The target is profilin from Cypriniformes.

Target sequence: MNPFPRLLEDCLINTNNVESAAIIVSKTKNITGACNYTDSPEQTQKFLDAFKHLEATRRRGLVFRDQLYVCVRADQHSIYTKREGHGLILVKTSLYLIVATYSEDMYPSICVEAVEKLGK

Starting minibinder sequence: GAYELMRMYLRGFELYLRIEEAEEELAEEESSGGSSSTSAATMAKVRASKKRNQRARRKAKRKFQAKLAEYERRQQ

Modelled complex:
Amino acid sequence: MNPFPRLLEDCLINTNNVESAAIIVSKTKNITGACNYTDSPEQTQKFLDAFKHLEATRRRGLVFRDQLYVCVRADQHSIYTKREGHGLILVKTSLYLIVATYSEDMYPSICVEAVEKLGK
Amino acid sequence: GAYELMRMYLRGFELYLRIEEAEEELAEEESSGGSSSTSAATMAKVRASKKRNQRARRKAKRKFQAKLAEYERRQQ
């Protein structure tokens, strides 16, 4: 049995402060594991482009599912963005990307901590 | 805990991806018909790295499976 979805759920979703999460192979844009997350390779390319253009990302934010998310911080390891009560956290290694979202009534700091812990 | 297990899983997954990358490089070299001494030396390094990553992945998988079994016992 593949334990990956259960572990992802235990680490992230069960904190009650992560709405959705995915691990995506950077080169192929294939989603190798996910909880409550689906998106297109085009969306994944926007995430990868955001890491290539950090200054632009800091200034202009990042479009996620056709909505503009304001950048809170960005560096080569991670990008934090938000839009109203929703947030998008990206953590990148050389080979894969960890994506997580949070929604209303979730604590953004707890979501960020959980995702960053996995990406270290 | 669950975080430690997930990090161990991701370590193994990273090694898998590096092995796949090496396999693609080796297949690409065969298709191009590269036979220069420089190309051969480069491919030897790719094969050596692949073998190191394969050994590391087997070790990481064994550690992960042992820790996962321990974690599941604690959930009982």

Every structure and binding outcome we discuss is a computational prediction, not a measurement.

## Variant 1: Tyr3→Met

We begin in the binder's first helix with Tyr3→Met, and predicted affinity increases. The tyrosine rests against the target's Lys117 and Leu118. Methionine keeps both and also reaches the target's Cys11 and Ala114. Its neighbours join in: binder Ala2 now meets target Cys11, and binder Arg7 and Leu10 meet target Leu118. A slim, flexible side chain probably fits between these helical parts of the target better than a rigid ring does. Met3 is carried forward, and this becomes the running best.

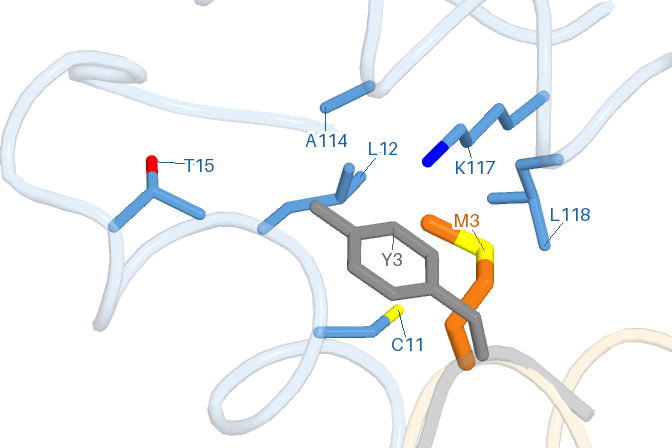
Tyr3→Met, with the old side chain in gray, the new one in orange and target residues in blue, including Cys11, Ala114, Lys117 and Leu118. Each close-up shows one of several predicted models, with close polar atoms joined by dashes; the text goes by what most predictions agree on, which may be fewer bonds.

## Variant 2: Glu24→Val

Much farther along the same helix, Glu24→Val is predicted to be harmless. The glutamate forms a salt bridge with Lys27 in a target loop, while valine finds no lasting partner. Why does that cost so little? Charge pairs at the edge of an interface compete with water and often add little, which may be the case here. The running best keeps Glu24.

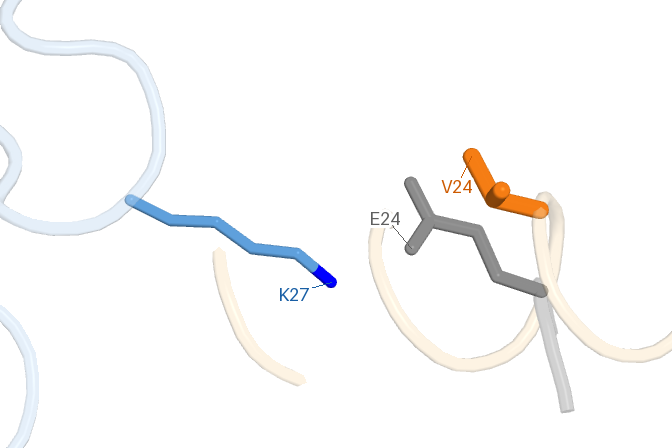
Glu24→Val beside the target's Lys27.

## Variant 3: Met6→Glu

Next comes Met6→Glu, a large predicted loss. The binder's Met6, in the first helix, lies against a nonpolar patch made of the target's Phe4, Leu7, Leu8, Cys11 and Leu118. With glutamate, the binder can no longer be placed reliably, so we have no new contacts to read. The likely problem is the cost of stripping water from a charge and burying it among oily side chains. Met6 stays.

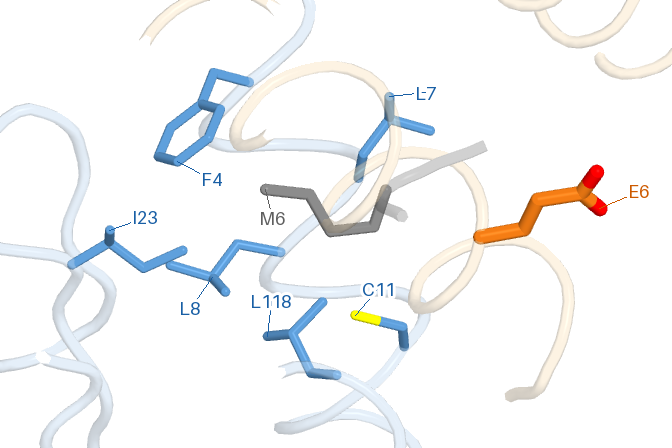
Met6→Glu laid onto the earlier design's pose, among target Phe4, Leu7, Leu8, Cys11 and Leu118.

## Variant 4: Met6→Gln

At the same position, Met6→Gln is predicted to be very harmful. Where methionine sits snugly on the nonpolar patch, glutamine leaves the complex without a convincing arrangement. Notice that glutamine is neutral and about as long as methionine. That suggests polarity is trouble enough, since an amide needs hydrogen bonds that this patch is poorly equipped to supply. The running best is unchanged.

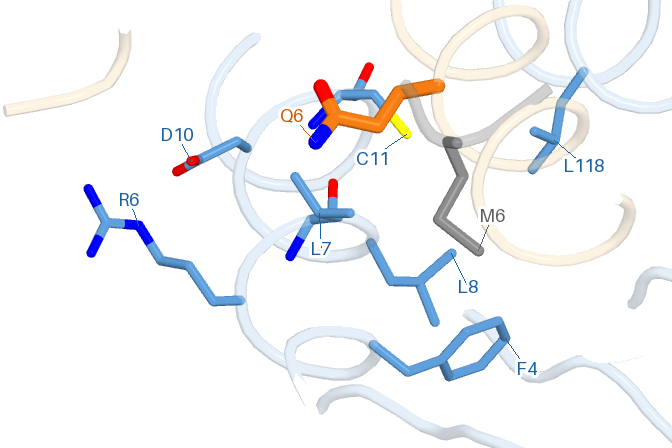
Met6→Gln superimposed on the earlier design's pose, with target Phe4, Leu7, Leu8, Cys11 and Leu118.

## Variant 5: Leu10→Gly

One helical turn onward, Leu10→Gly makes a far poorer predicted binder. The leucine touches the target's Phe4 and Leu118, on helices, and Ile23 and Tyr96, on strands. The glycine variant has no well-defined position on the target. Glycine removes the side chain that spans these elements, and it also tends to loosen helices. Either effect could contribute, and we cannot separate them here. We keep Leu10.

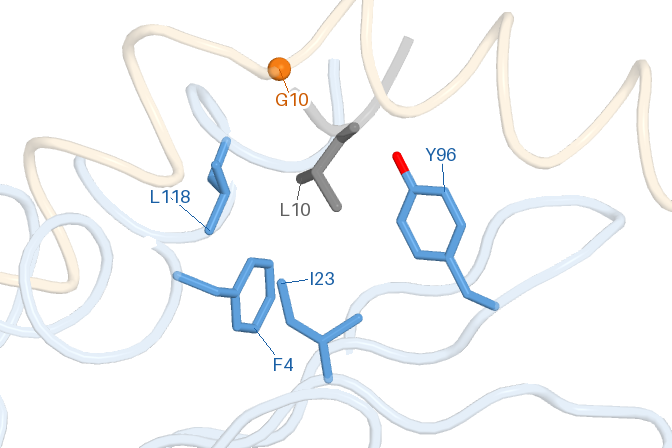
Leu10→Gly laid onto the earlier design's pose, facing target Phe4, Ile23, Tyr96 and Leu118.

## Variant 6: Ala2→Leu

Near the binder's amino terminus, Ala2→Leu is predicted to destabilize the complex severely. Alanine's methyl group sits against the target's Asp10 and Cys11, and with leucine no trustworthy binding mode emerges. A reasonable inference is that the two helices pass too closely here to admit a larger side chain. Ala2 remains.

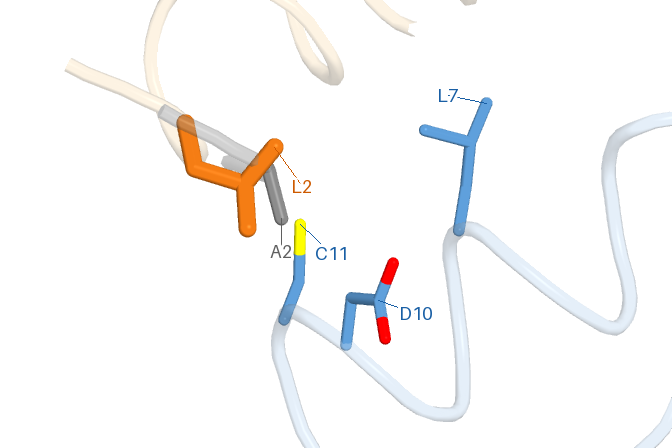
Ala2→Leu next to target Leu7, Asp10 and Cys11.

## Variant 7: Tyr9→Pro

Now take Tyr9→Pro, for which predicted affinity decreases sharply. The binder's tyrosine leans on the target's Phe4, whereas the proline variant cannot be positioned with any certainty. Proline gives up the aromatic ring, and it lacks the backbone hydrogen that a helix uses for hydrogen bonding. It may therefore distort the first helix as well as remove a useful side chain. The running best retains Tyr9.

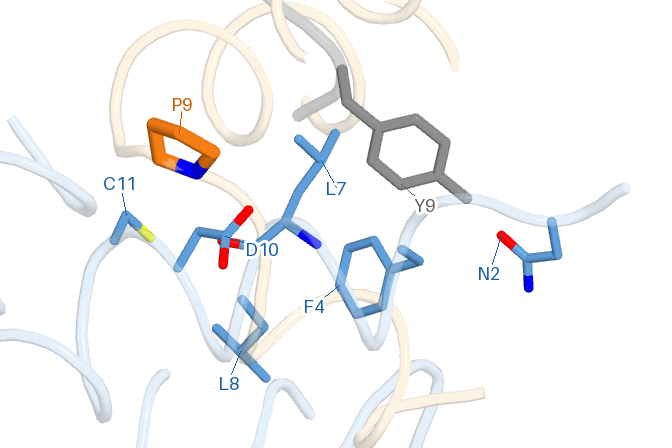
Tyr9→Pro overlaid on the earlier design's pose, with target residues including Asn2, Phe4 and Leu7.

## Variant 8: Arg18→Val

With Arg18→Val, predicted affinity is about the same. The arginine, in the binder's first helix, lies against Leu95 in a target loop, and the shorter valine only grazes it. Meanwhile, binder Arg7 gains a hydrogen bond to the backbone of target Lys120. The two changes may offset each other, or both may be minor. This substitution is not carried forward.

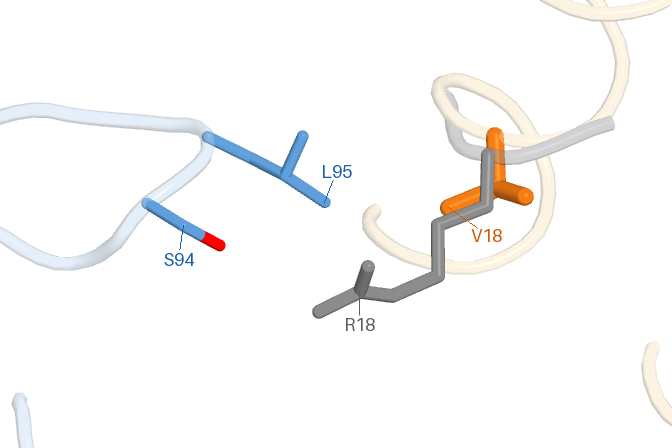
Arg18→Val near target Ser94 and Leu95.

## Variant 9: Met6→Leu

We return to position 6 with Met6→Leu, which is predicted to be harmless. Leucine covers the same target residues as methionine: Phe4, Leu7, Leu8, Cys11 and Leu118. Nearby, binder Met3 loses touch with target Ala114, and binder Arg7 with target Leu118, at no evident net cost. Set beside glutamate and glutamine, this suggests that being nonpolar matters more than being methionine. With no gain, the running best stands.

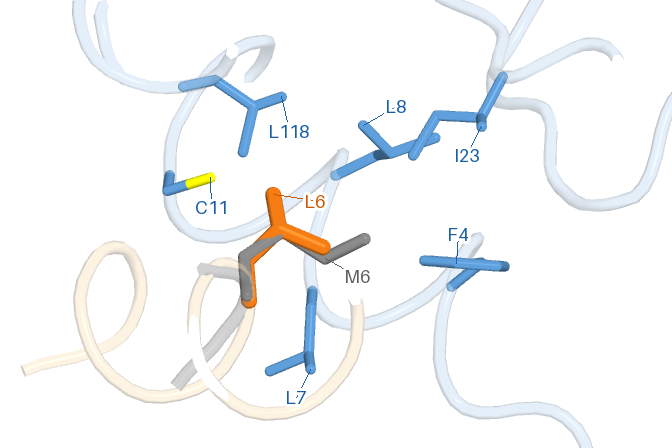
Met6→Leu amid target Phe4, Leu7, Leu8, Cys11 and Leu118.

## Variant 10: Tyr9→Phe

Tyr9→Phe produces a large predicted loss. Phenylalanine retains the ring that rests on the target's Phe4, yet the variant has no dependable placement on the target. That contact alone does not explain the result. Since the only chemical difference is the hydroxyl, we can suspect that it has a polar role in holding the binder in place. Tyr9 stays.

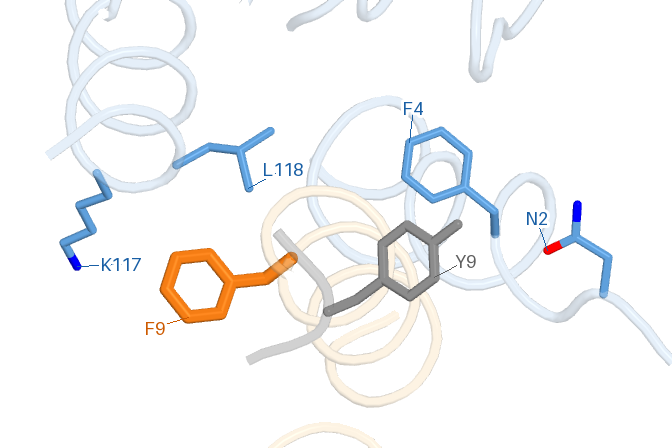
Tyr9→Phe laid onto the earlier design's pose, with target Asn2, Phe4, Lys117 and Leu118.

## Variant 11: Gln76→Phe

At the binder's carboxyl terminus, Gln76→Phe is predicted to be neutral. Neither side chain makes a persistent contact with the target from this tail. Binder Arg7 again picks up a hydrogen bond to the backbone of target Lys120, without a clear benefit. A hydrophobic group presumably has little to offer when there is no surface for it to cover. We keep Gln76.

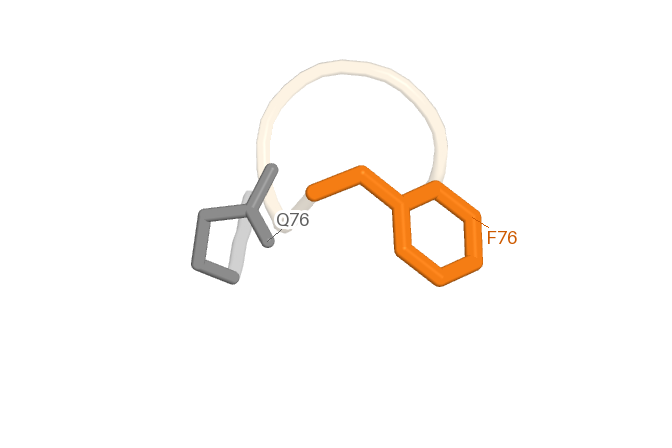
Gln76→Phe, with the old binder laid onto the new pose and no target residue near enough to draw.

## Variant 12: Met6→Ile

Met6→Ile gives a poorer predicted binder. Isoleucine meets the target's Phe4, Leu7, Leu8, Cys11 and Leu118, just as methionine and leucine do, so the contacts do not account for the difference. Shape might: isoleucine branches right beside the backbone, which could put rigid bulk where space is tight. The running best is unchanged.

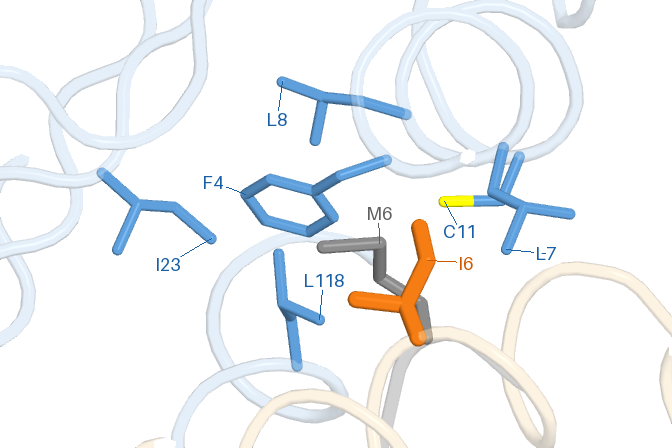
Met6→Ile against target Phe4, Leu7, Leu8, Cys11 and Leu118.

## Variant 13: Phe13→Leu

Midway along the first helix, Phe13→Leu is predicted to stabilize the complex. Phenylalanine lies on Val25 and Thr32 in the target's strands. Leucine trades these for the target's Tyr96, while binder Leu10 lets go of target Phe4. So we get a predicted gain even as some contacts disappear. Perhaps the smaller side chain lets the helix sit more comfortably against the sheet. Leu13 joins Met3 in the new running best.

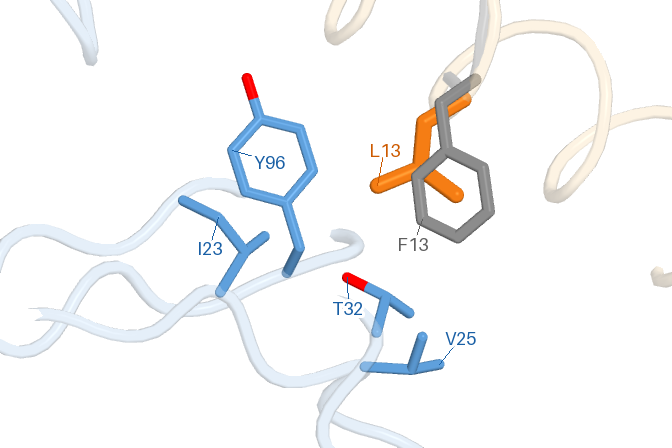
Phe13→Leu with target Ile23, Val25, Thr32 and Tyr96.

## Variant 14: Met6→Ala

On this new background, Met6→Ala is predicted to be helpful. Methionine presses against the target's Phe4, Leu7, Leu8, Cys11 and Leu118. Alanine no longer reaches Leu8 and only brushes the others, but binder Leu10 regains its contact with target Phe4.

How do we reconcile this with the other substitutions here? The position seems to need a nonpolar residue that causes no crowding, and filling the space appears optional. Alanine also favors helices, and its small size may let Leu10 settle in. Bear in mind that we see alanine only alongside Leu13, so the benefit could depend on that pairing. Ala6 enters the running best.

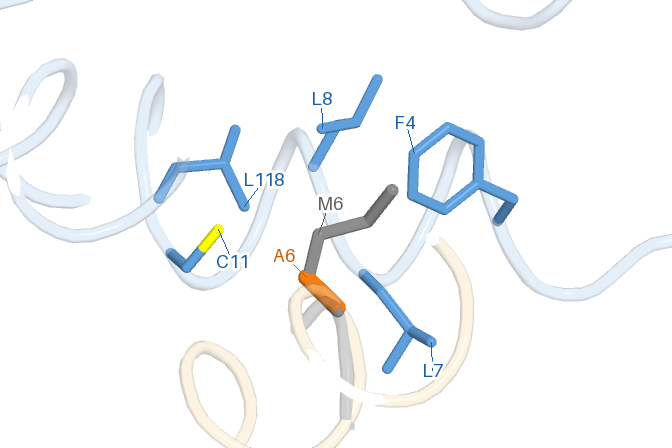
Met6→Ala facing target Phe4, Leu7, Leu8, Cys11 and Leu118.

## Variant 15: Gln75→Arg

Back in the binder's tail, Gln75→Arg leaves predicted affinity essentially unchanged. Glutamine makes only glancing contact with the target's Arg6. Arginine lies against that residue and forms a salt bridge with target Asp10, but in doing so it brings two positive charges together. Binder Arg7 also loses its packing against target Lys120. The favorable and unfavorable changes plausibly cancel, and Gln75 is retained.

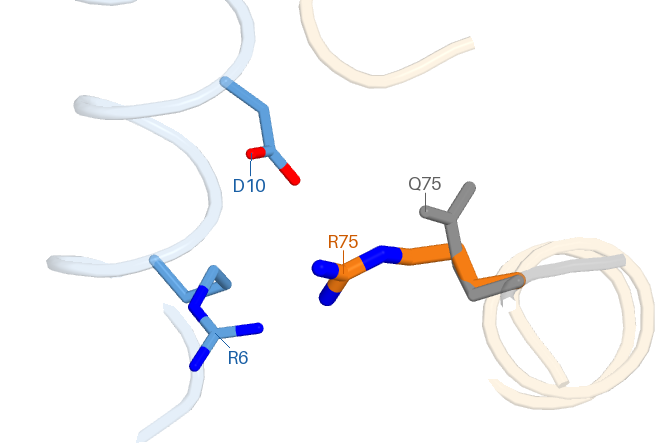
Gln75→Arg beside target Arg6 and Asp10.

## Variant 16: Arg7→Tyr

In the first helix, Arg7→Tyr is predicted to be strongly harmful. The arginine donates hydrogen bonds to the backbone of the target's Lys117 and Lys120, and lies along Leu118 and Lys120. Tyrosine keeps that packing, adds some against Lys117, and preserves the hydrogen bond there, but the bond to Lys120 is gone. Earlier variants gain that bond with little effect, so it may not be the whole explanation. Arginine's flexible reach and charged tip, with its several donors, probably suit these backbone carbonyls better than a stiff ring with a lone hydroxyl. Arg7 stays.

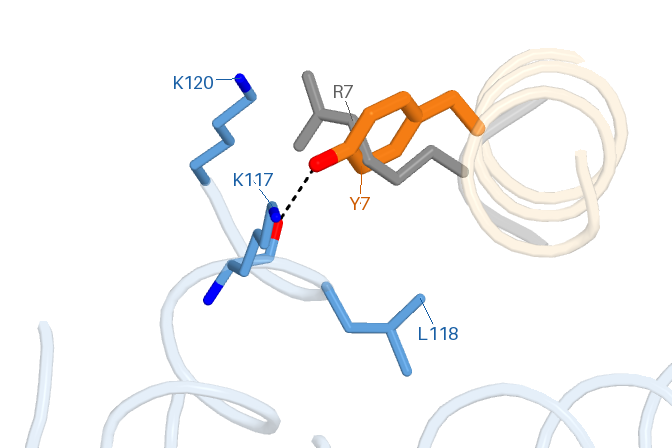
Arg7→Tyr alongside target Lys117, Leu118 and Lys120.

## What this target wants from a binder

The best design overall carries Tyr3→Met/Met6→Ala/Phe13→Leu. It is a far better predicted binder than the starting design, and its interface is modelled with confidence.

Final sequence: GAMELARMYLRGLELYLRIEEAEEELAEEESSGGSSSTSAATMAKVRASKKRNQRARRKAKRKFQAKLAEYERRQQ

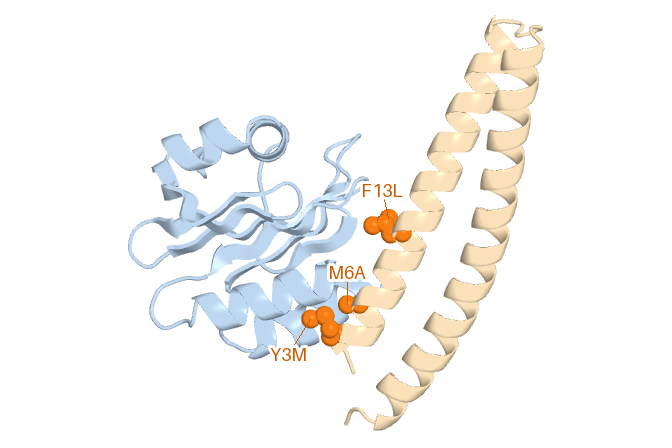
The whole final complex, with the target in pale blue, the binder in pale orange and the side chains that differ from the start as orange spheres.

The predictions favor an interface carried mainly by the early turns of the binder's first helix, with nonpolar side chains sized to fit. They prefer a small residue at position 2, flexible methionine at 3 and leucine over phenylalanine at 13. Leucine at 10 bridges the target's helices and strands. At position 6, alanine does best, at least with Leu13, while methionine and leucine are workable.

They also favor particular polar groups beside that core. Binder Arg7 bonds to the backbone of target Lys117 and Lys120. Binder Tyr9 rests on target Phe4 and, in the final complex, forms a hydrogen bond with target Asn2, which may be why its hydroxyl matters.

Binder positions 18, 24, 75 and 76 tolerate the substitutions tried, with no predicted gain. The second helix contacts the target through binder Phe64, Leu68, Tyr71 and Glu72, but no variant tests their importance.

What should we avoid? The predictions argue against polar side chains or isoleucine at position 6, added bulk at 2, glycine at 10, proline or phenylalanine at 9, and tyrosine at 7. On this surface, they favor a side chain that fits well over one that simply touches more of the target.